Biochemist: The target is 50S ribosomal protein L11 from Nephromyces sp. ex Molgula occidentalis.

Target sequence: MLKKIIKKIKIQLPSSKAIPNSFLGSILGPYGINIIKFCQEYNNLTKSFLNLQIPVVAIIYSDKSYELKLKTPTLSSLINNYSEGINKKNLYKENLYKIINLKQKEFPLLSFNKIKNHICKSAQSLGVYCSI

Starting nanobody, numbered sequentially along the chain: QVQLVESGGGLVQAGDSLRLACAASGIPVSSLSVGWFRQAPGKEREYIARIQAYDDTTYYADSVKGRYTISRDNAKNTAYLQMNSLKPEDTANYYCAAEREYSTTTREQGWDYWGQGTQVTVSS

Backbone model:
């Protein structure tokens, strides 16, 4: 049987804590996807991440099966999760480097400084100060 | 551009071990999910193993679980498939594949880069 991709659905979900709800039902239900099993699979796949937002692509095939592709956690969720100090307004060097190293894996051909500058610019727009 | 080159195939006897290599170029292998597929004559390509980008989580098909081990060596930019306790039914052309995502994709259409294949023949 020829199994072709019929749809790619892009959604953003909390790591390890997706729940079956009407939003997922409205998006995935038309394709016959079991929302409970989808959440179980996604939560197991992301169990090593806590309090982050994960961009997910659900690839739906002609036989109504699906597969998941996950991107690294969103930059805003990483910055918020790793920010510290009064009112979580500081991104200290150690945590900044953790975010850089994670994003470097996603963009291996970009320089460390390009990634660092992008992260710090994004942190600034969120009201978070990068400490070198 | 990303290129994958398999090596290490050959003729072996049942019960033997063999290690396949998948040498990557154009991108660090640590940034790739690497998978192995095999195709016996007249059969569809079968997904057999994966090592995920980023955290090295591994998955194996039931047909090879316990006998095969996938790994990578970042210094050599190479992924490996260690195959132990080989059986005649393991005879196939073995392909490595890669993608940049952490995923559950087991179908060949979900993988971006492919090697040329290396033949493994297991005689009884």
């Amino acid at each position: 049987m020829l199994k072709k991709i019929i749809k790619k659905i892009k959604i953003q979900l909390p790591s390890s804590k997706a729940i079956p709800n009407s939003f997922l039902g409205s998006i995935l239900g038309p394709y016959g996807i079991n929302i409970i099993k989808f959440c179980q699979e996604y939560n197991n796949l992301t169990k090593s991440f806590l309090n982050l937002q994960i961009p997910v692509v659900a690839i739906i095939y002609s036989d109504k099966s699906y597969e998941l592709k996950l991107k690294t956690p969103t930059l805003s969720s990483l910055i918020n999760n790793y920010s510290e100090g009064i009112n979580k307004k500081n991104l200290y060097k150690e945590n900044l480097y953790k975010i850089i190293n994670l994003k470097q894996k996603e963009f291996p051909l970009l320089s460390f400084n390009k990634i660092k500058n992008h992260i710090c610019k994004s942190a600034q727009s969120l009201g978070v100060y990068c400490s070198i | 551009q990303v290129q994958l080159v398999e090596s290490g195939g050959g003729l072996v006897q049942a019960g033997d071990s063999l290690r396949l290599a998948c040498a990557a170029s154009g991108i660090p292998v640590s940034s790739l999910s690497v998978g192995w597929f095999r195709q016996a004559p007249g059969k569809e390509r079968e997904y057999i193993a994966r090592i995920q980008a980023y955290d090295d989580t591994t998955y194996y098909a039931d047909s090879v679980k316990g006998r095969y081990t996938i790994s990578r060596d970042n210094a050599k930019n190479t992924a490996y498939l260690q195959m132990n306790s080989l059986k005649p039914e393991d005879t196939a052309n073995y392909y490595c594949a890669a993608e940049r995502e952490y995923s559950t994709t087991t179908r060949e259409q979900g993988w971006d880069y492919w090697g040329q294949g290396t033949q493994v023949t297991v005689s009884s």

Structural biologist: All structures and effects on binding here are computed, not measured.

Biochemist: What does S31A, in the nanobody's CDR1, do?

Structural biologist: Predicted binding is essentially unchanged. Ser31 hydrogen-bonds to the backbone of the target's Lys105 and rests against its Pro108. Alanine keeps only the proline contact, so the hydrogen bond seems dispensable. The starting design remains the template.

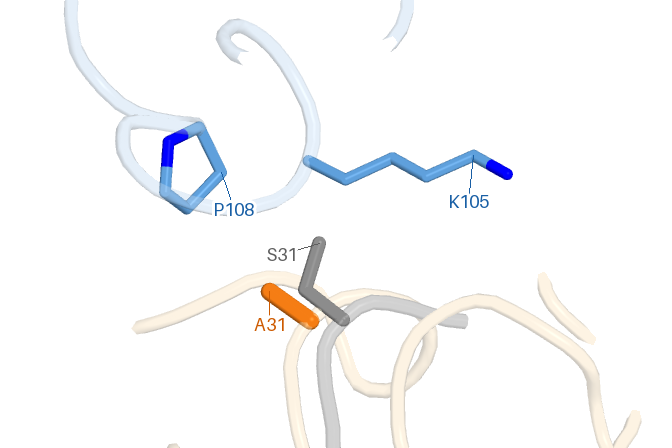
S31A beside target Lys105 and Pro108, with the old side chain gray, the new one orange and target residues blue. In every panel, a dashed line is a polar contact in that particular model; the text counts only contacts that most of the models share.

Biochemist: And T104I, in CDR3?

Structural biologist: Predicted binding is greatly reduced. Thr104 lies against the target's Leu45 and hydrogen-bonds to the backbone of its strand residue Leu68, through both main chain and side chain. Isoleucine is similarly branched but lacks the hydroxyl, which may be why no reliable complex emerges. Threonine stays.

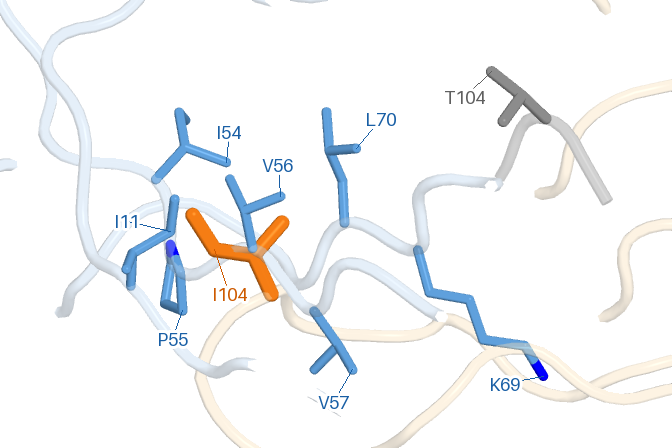
T104I laid onto the template's pose, with target residues including Val57, Lys69 and Leu70.

Biochemist: How about reversing a CDR3 charge with E101K?

Structural biologist: That design is a far poorer predicted binder. Glu101 lies along the target's Lys69 and forms a salt bridge with it. Lysine would put like charges together, a plausible reason why its placement on the target becomes uncertain. The edit is dropped.

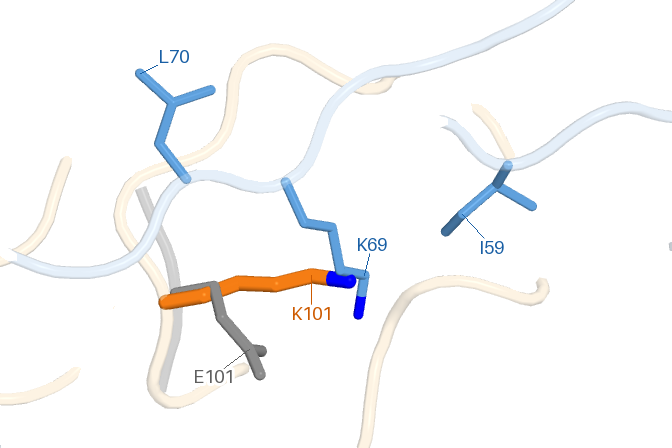
E101K laid onto the template's pose, near target Ile59, Lys69 and Leu70.

Biochemist: What about E99Y, in the same loop?

Structural biologist: It is predicted to bind much more weakly, so Glu99 stays. This glutamate also forms a salt bridge with the target's Lys69, which bulky, neutral tyrosine cannot do. No dependable binding mode is found, suggesting that Lys69 needs its acidic partners.

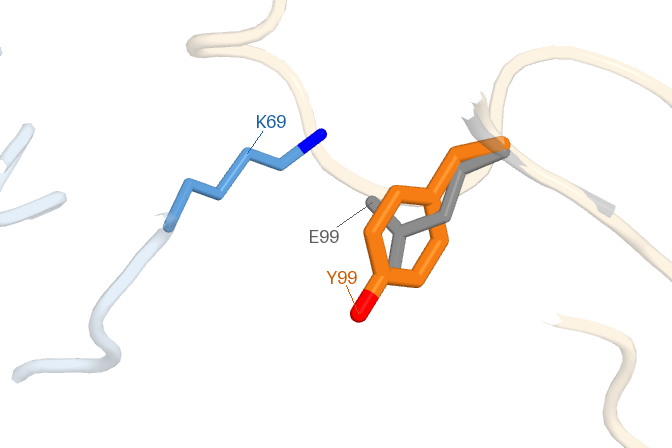
E99Y laid onto the template's pose, beside target Lys69.

Biochemist: What happens with G26P, in CDR1?

Structural biologist: Predicted binding is improved, and this becomes the template. Glycine and proline both merely graze the target's Leu109, so the contacts don't explain it. Proline restricts the backbone and may steady the loop.

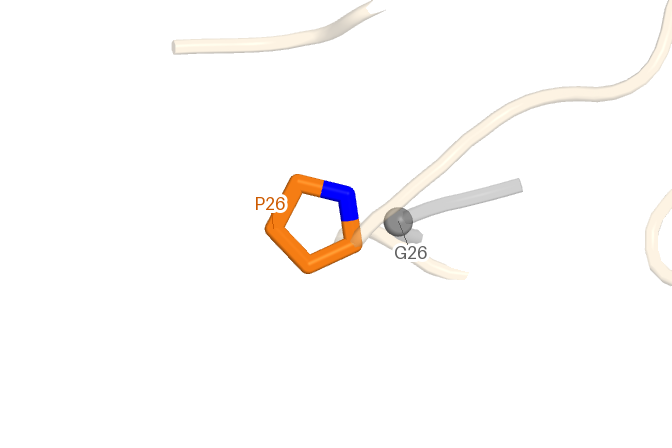
G26P, with no target residue close enough to be drawn.

Biochemist: How does Q109E, in CDR3, fare?

Structural biologist: Predicted binding falls sharply, and the template stands. Gln109 hydrogen-bonds to the backbone of the target's Lys3 and leans on its Ile5. Glutamate has nearly the same shape but yields no trustworthy complex. It cannot donate a side-chain hydrogen bond, and its charge may sit badly against isoleucine.

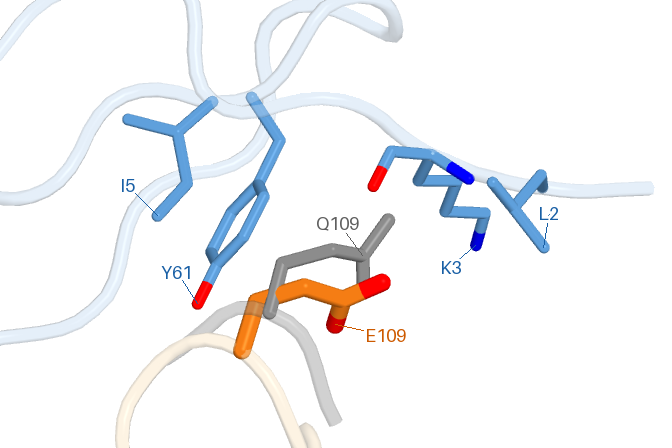
Q109E near target Leu2, Lys3, Ile5 and Tyr61.

Biochemist: What about R100K and G110A together, both in CDR3?

Structural biologist: The pair gives a better predicted binder, and both edits enter the template. Arg100 only brushes the target's Glu106, and lysine has no lasting target contact. Ala110 keeps glycine's backbone hydrogen bond to the target's Lys69. Alanine might stiffen the loop, but the contacts show no clear cause, and neither edit can be credited alone.

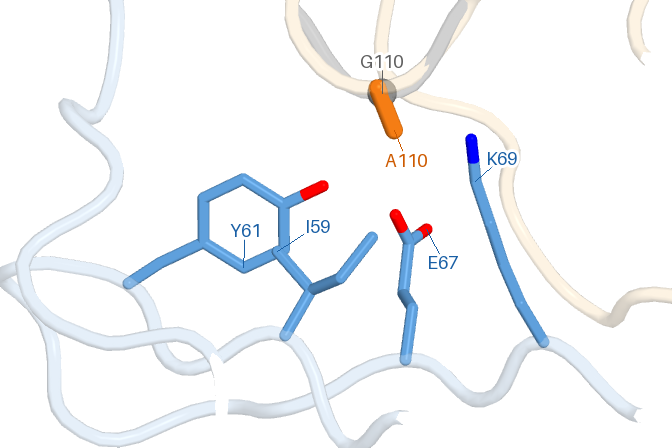
G110A near target Ile59, Tyr61, Glu67 and Lys69.

Biochemist: And I27V in CDR1 with Y102N in CDR3?

Structural biologist: Predicted binding is reduced, so neither is kept. Ile27 sits against the target's Pro108 and Leu109, and the shorter valine loses that hold. Asn102 preserves tyrosine's packing and backbone pairing with the target's Leu70.

Elsewhere, the nanobody's Asp55 and Glu101 gain contacts with target Ser48 and Lys71, respectively. Meanwhile, its Ser31 hydrogen bond and Tyr54 packing with target Lys105 disappear, as does Gln109's contact with target Ile5. Lost CDR1 packing could be responsible, but the edits aren't separated.

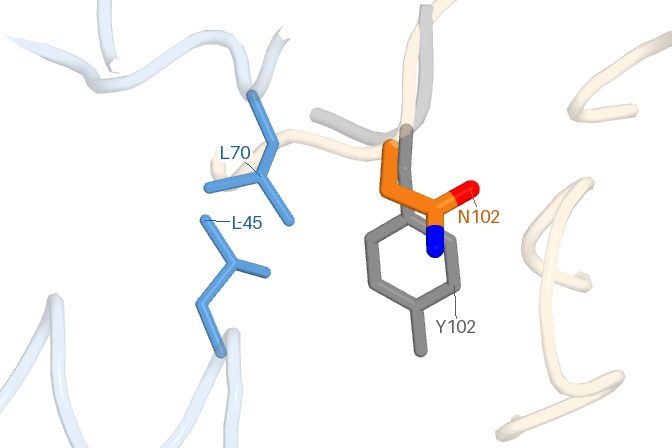
Y102N beside target Leu45 and Leu70.

Biochemist: What comes of Y54G, in CDR2, combined with T104I?

Structural biologist: This design is predicted to bind far more weakly and is set aside. Glycine removes the ring that lies against the target's Thr72 and Lys105, isoleucine again removes the hydroxyl that bonds to its Leu68, and the complex is uncertain. T104I is very costly alone, so glycine's share is unknown.

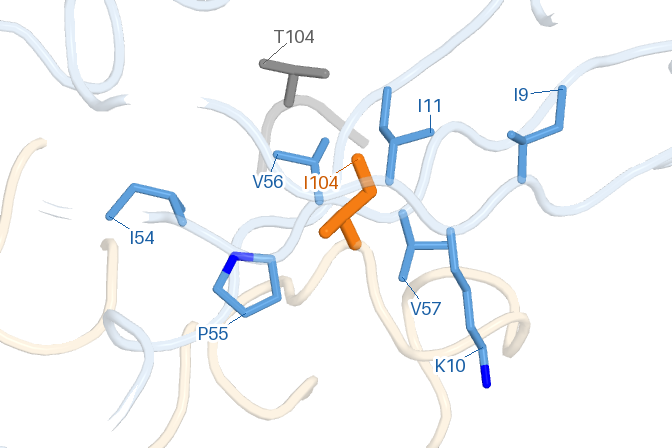
T104I laid onto the template's pose, with target residues including Ile9, Lys10 and Ile11.

Biochemist: What does R107L do in CDR3?

Structural biologist: It greatly reduces predicted binding. Arg107 stretches along the target's Lys3 and Tyr61, forms a salt bridge with Asp63 and hydrogen-bonds to Ser65. Leucine offers neither the reach nor the polar tip, which probably explains why it finds no convincing fit. Arginine stays.

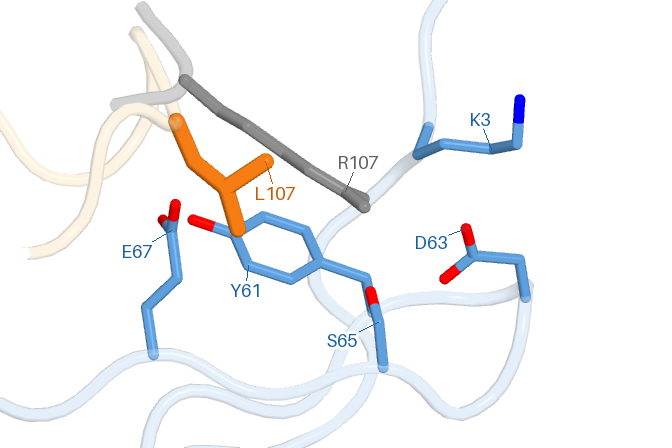
R107L laid onto the template's pose, near target Lys3, Tyr61, Asp63, Ser65 and Glu67.

Biochemist: Back in CDR1, what about I27W?

Structural biologist: It is predicted to bind more tightly and becomes the template. Like isoleucine, tryptophan rests on the target's Pro108 and Leu109, and its broad ring may cover this nonpolar loop patch better. The gain comes even though the nanobody's Tyr54 loses contact with target Thr72.

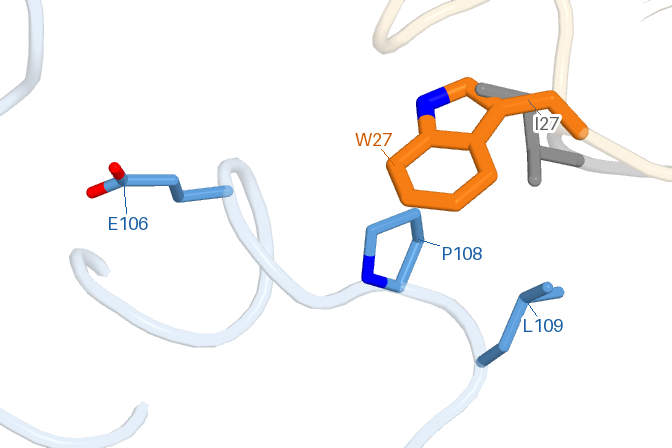
I27W beside target Glu106, Pro108 and Leu109.

Biochemist: And T105E, in CDR3?

Structural biologist: The result is a much poorer predicted binder, and the edit is discarded. Thr105 nestles against the target's Glu67 and Lys69, whereas the glutamate design has no well-defined position. Although Lys69 has acidic partners elsewhere, a longer, negative side chain here may crowd the strand and repel Glu67.

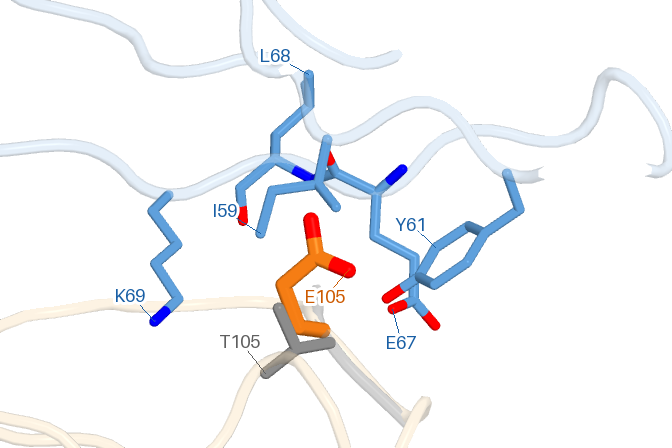
T105E laid onto the template's pose, near target Glu67, Leu68 and Lys69.

Biochemist: How does T104H compare with the template?

Structural biologist: Predicted binding is greatly reduced, so Thr104 stays. Histidine still meets the target's Leu45 but loses the hydrogen bonding to Leu68, even through the main chain. The nanobody's Arg107 gains packing and a backbone hydrogen bond with target Glu67, apparently without compensating. Polarity alone seems insufficient at 104.

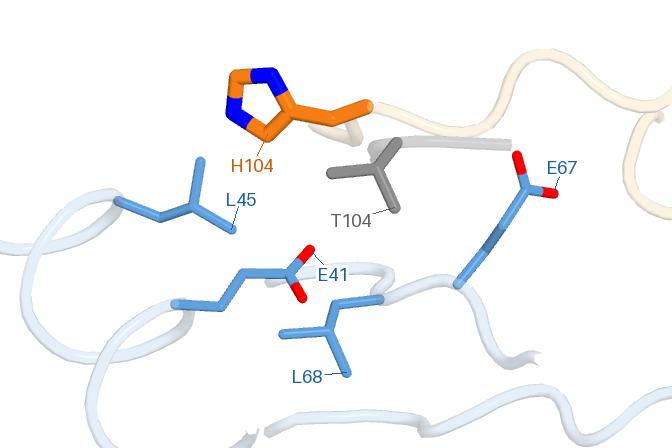
T104H near target Glu41, Leu45, Glu67 and Leu68.

Biochemist: What about P28S in CDR1 with A110I in CDR3?

Structural biologist: Together they are predicted to bind much more weakly, and neither is adopted. Pro28 rests on the target's Pro108, and Ala110's backbone bonds to its Lys69. With the edits, no credible complex is found. Serine could loosen CDR1, or isoleucine could crowd the target's strands, and I can't tell which matters.

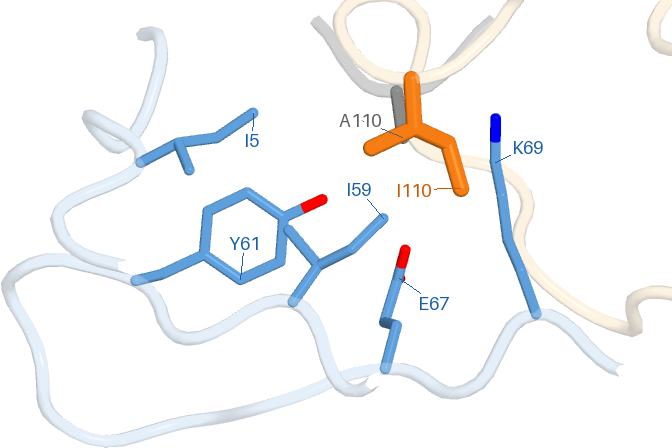
A110I near target Ile5, Ile59, Tyr61, Glu67 and Lys69.

Biochemist: What is the effect of A53I, in CDR2?

Structural biologist: Predicted binding is improved, making this the template. Ala53 has no consistent target contact, and isoleucine just reaches the target's Lys105. The neighboring Tyr54 regains its contact with target Thr72, so the larger side chain may help indirectly by positioning the loop.

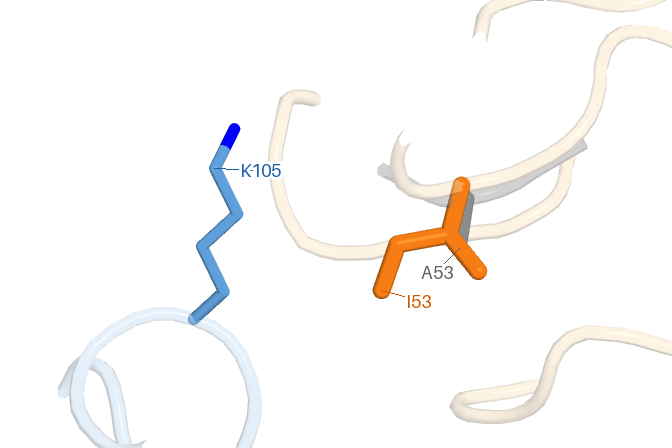
A53I beside target Lys105.

Biochemist: And T104M, in CDR3?

Structural biologist: That is a poorer predicted binder, so threonine is retained. Methionine only skims the target's Leu45, Glu67 and Leu68, without the hydrogen bonding. The nanobody's Tyr102 and Arg107 pick up packing on target Leu70 and Glu67, respectively. Taken with isoleucine and histidine, this suggests the site needs a compact side chain bearing a hydroxyl.

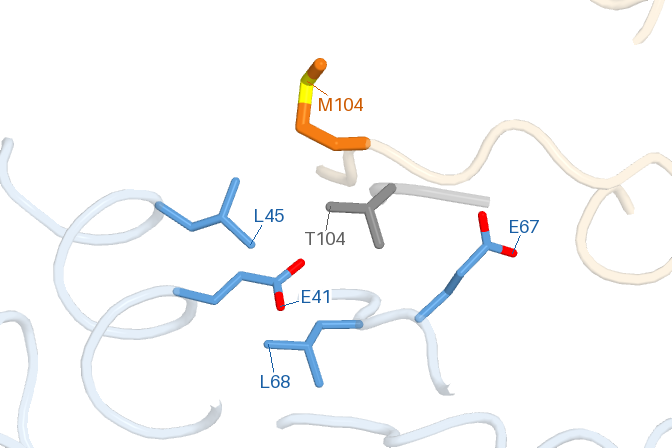
T104M near target Glu41, Leu45, Glu67 and Leu68.

Biochemist: What does S31R do in CDR1?

Structural biologist: Predicted binding drops steeply, and Ser31 stays. Arginine lies against the target's Lys105 and Pro108 but loses serine's hydrogen bond. The nanobody's Tyr54 leaves target Thr72, while its Tyr102 gains contact with target Leu70. Since alanine tolerates losing that bond, bulk or positive charge beside Lys105 is the likelier problem.

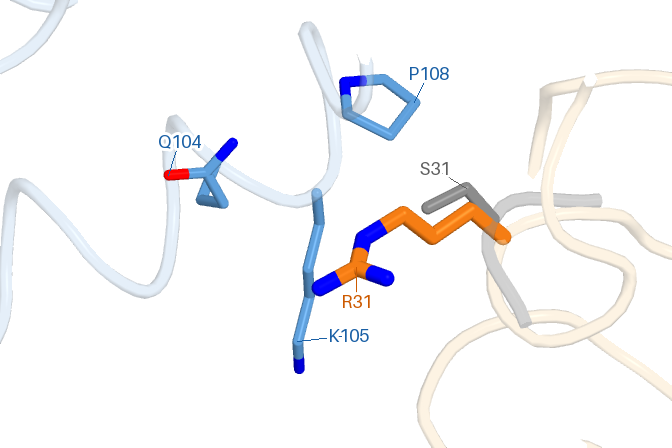
S31R near target Gln104, Lys105 and Pro108.

Biochemist: How about Y54F, in CDR2?

Structural biologist: Predicted binding is about the same, and the template keeps tyrosine. Phenylalanine lies against the target's Thr72 and Lys105 just as tyrosine does, so the hydroxyl appears to add little.

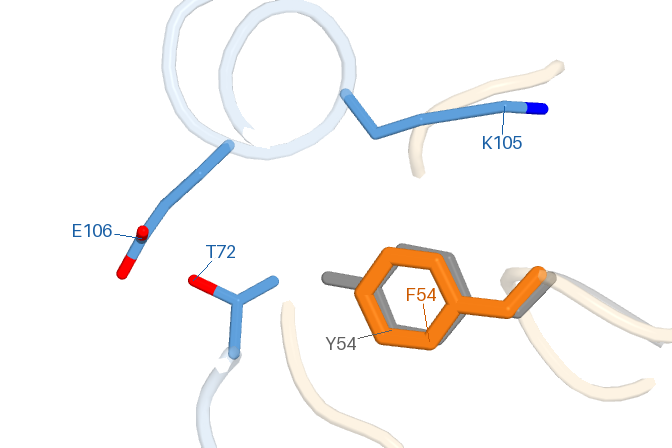
Y54F near target Thr72, Lys105 and Glu106.

Biochemist: Which design is best overall?

Structural biologist: The one carrying G26P, I27W, A53I, R100K and G110A. It is predicted to bind far more tightly than the starting nanobody, with a confidently modelled interface.

Its sequence: QVQLVESGGGLVQAGDSLRLACAASPWPVSSLSVGWFRQAPGKEREYIARIQIYDDTTYYADSVKGRYTISRDNAKNTAYLQMNSLKPEDTANYYCAAEKEYSTTTREQAWDYWGQGTQVTVSS

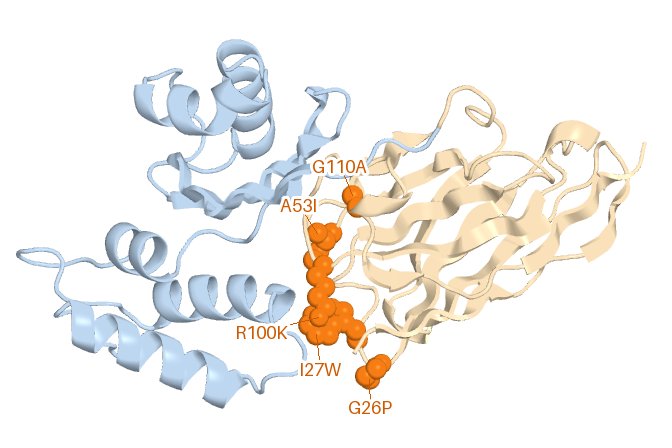
The whole final complex, with the target pale blue, the nanobody pale orange and side chains that differ from the start as orange spheres.

Biochemist: So what does this target want from a binder?

Structural biologist: The predictions favor a CDR3 that runs along the target's Glu67 to Leu70, with backbone hydrogen bonds from nanobody positions 102, 104, 106 and 110. They favor threonine at 104 and 105, arginine at 107 reaching target Asp63 and Ser65, and a neutral amide at 109. Acidic residues at 99 and 101 pair with target Lys69, as does Asp112, whose importance is untested.

The room for predicted gains lies mostly around that core: proline at 26, tryptophan at 27 over target Pro108 and Leu109, and isoleucine at 53. Lysine at 100 and alanine at 110 are favored as a pair. Position 31 suits a small residue, and 54 accepts tyrosine or phenylalanine.

The predictions argue against removing the acidic partners of target Lys69, replacing Thr104 with something larger, putting leucine at 107 or arginine at 31, and adding negative charge at 105 or 109.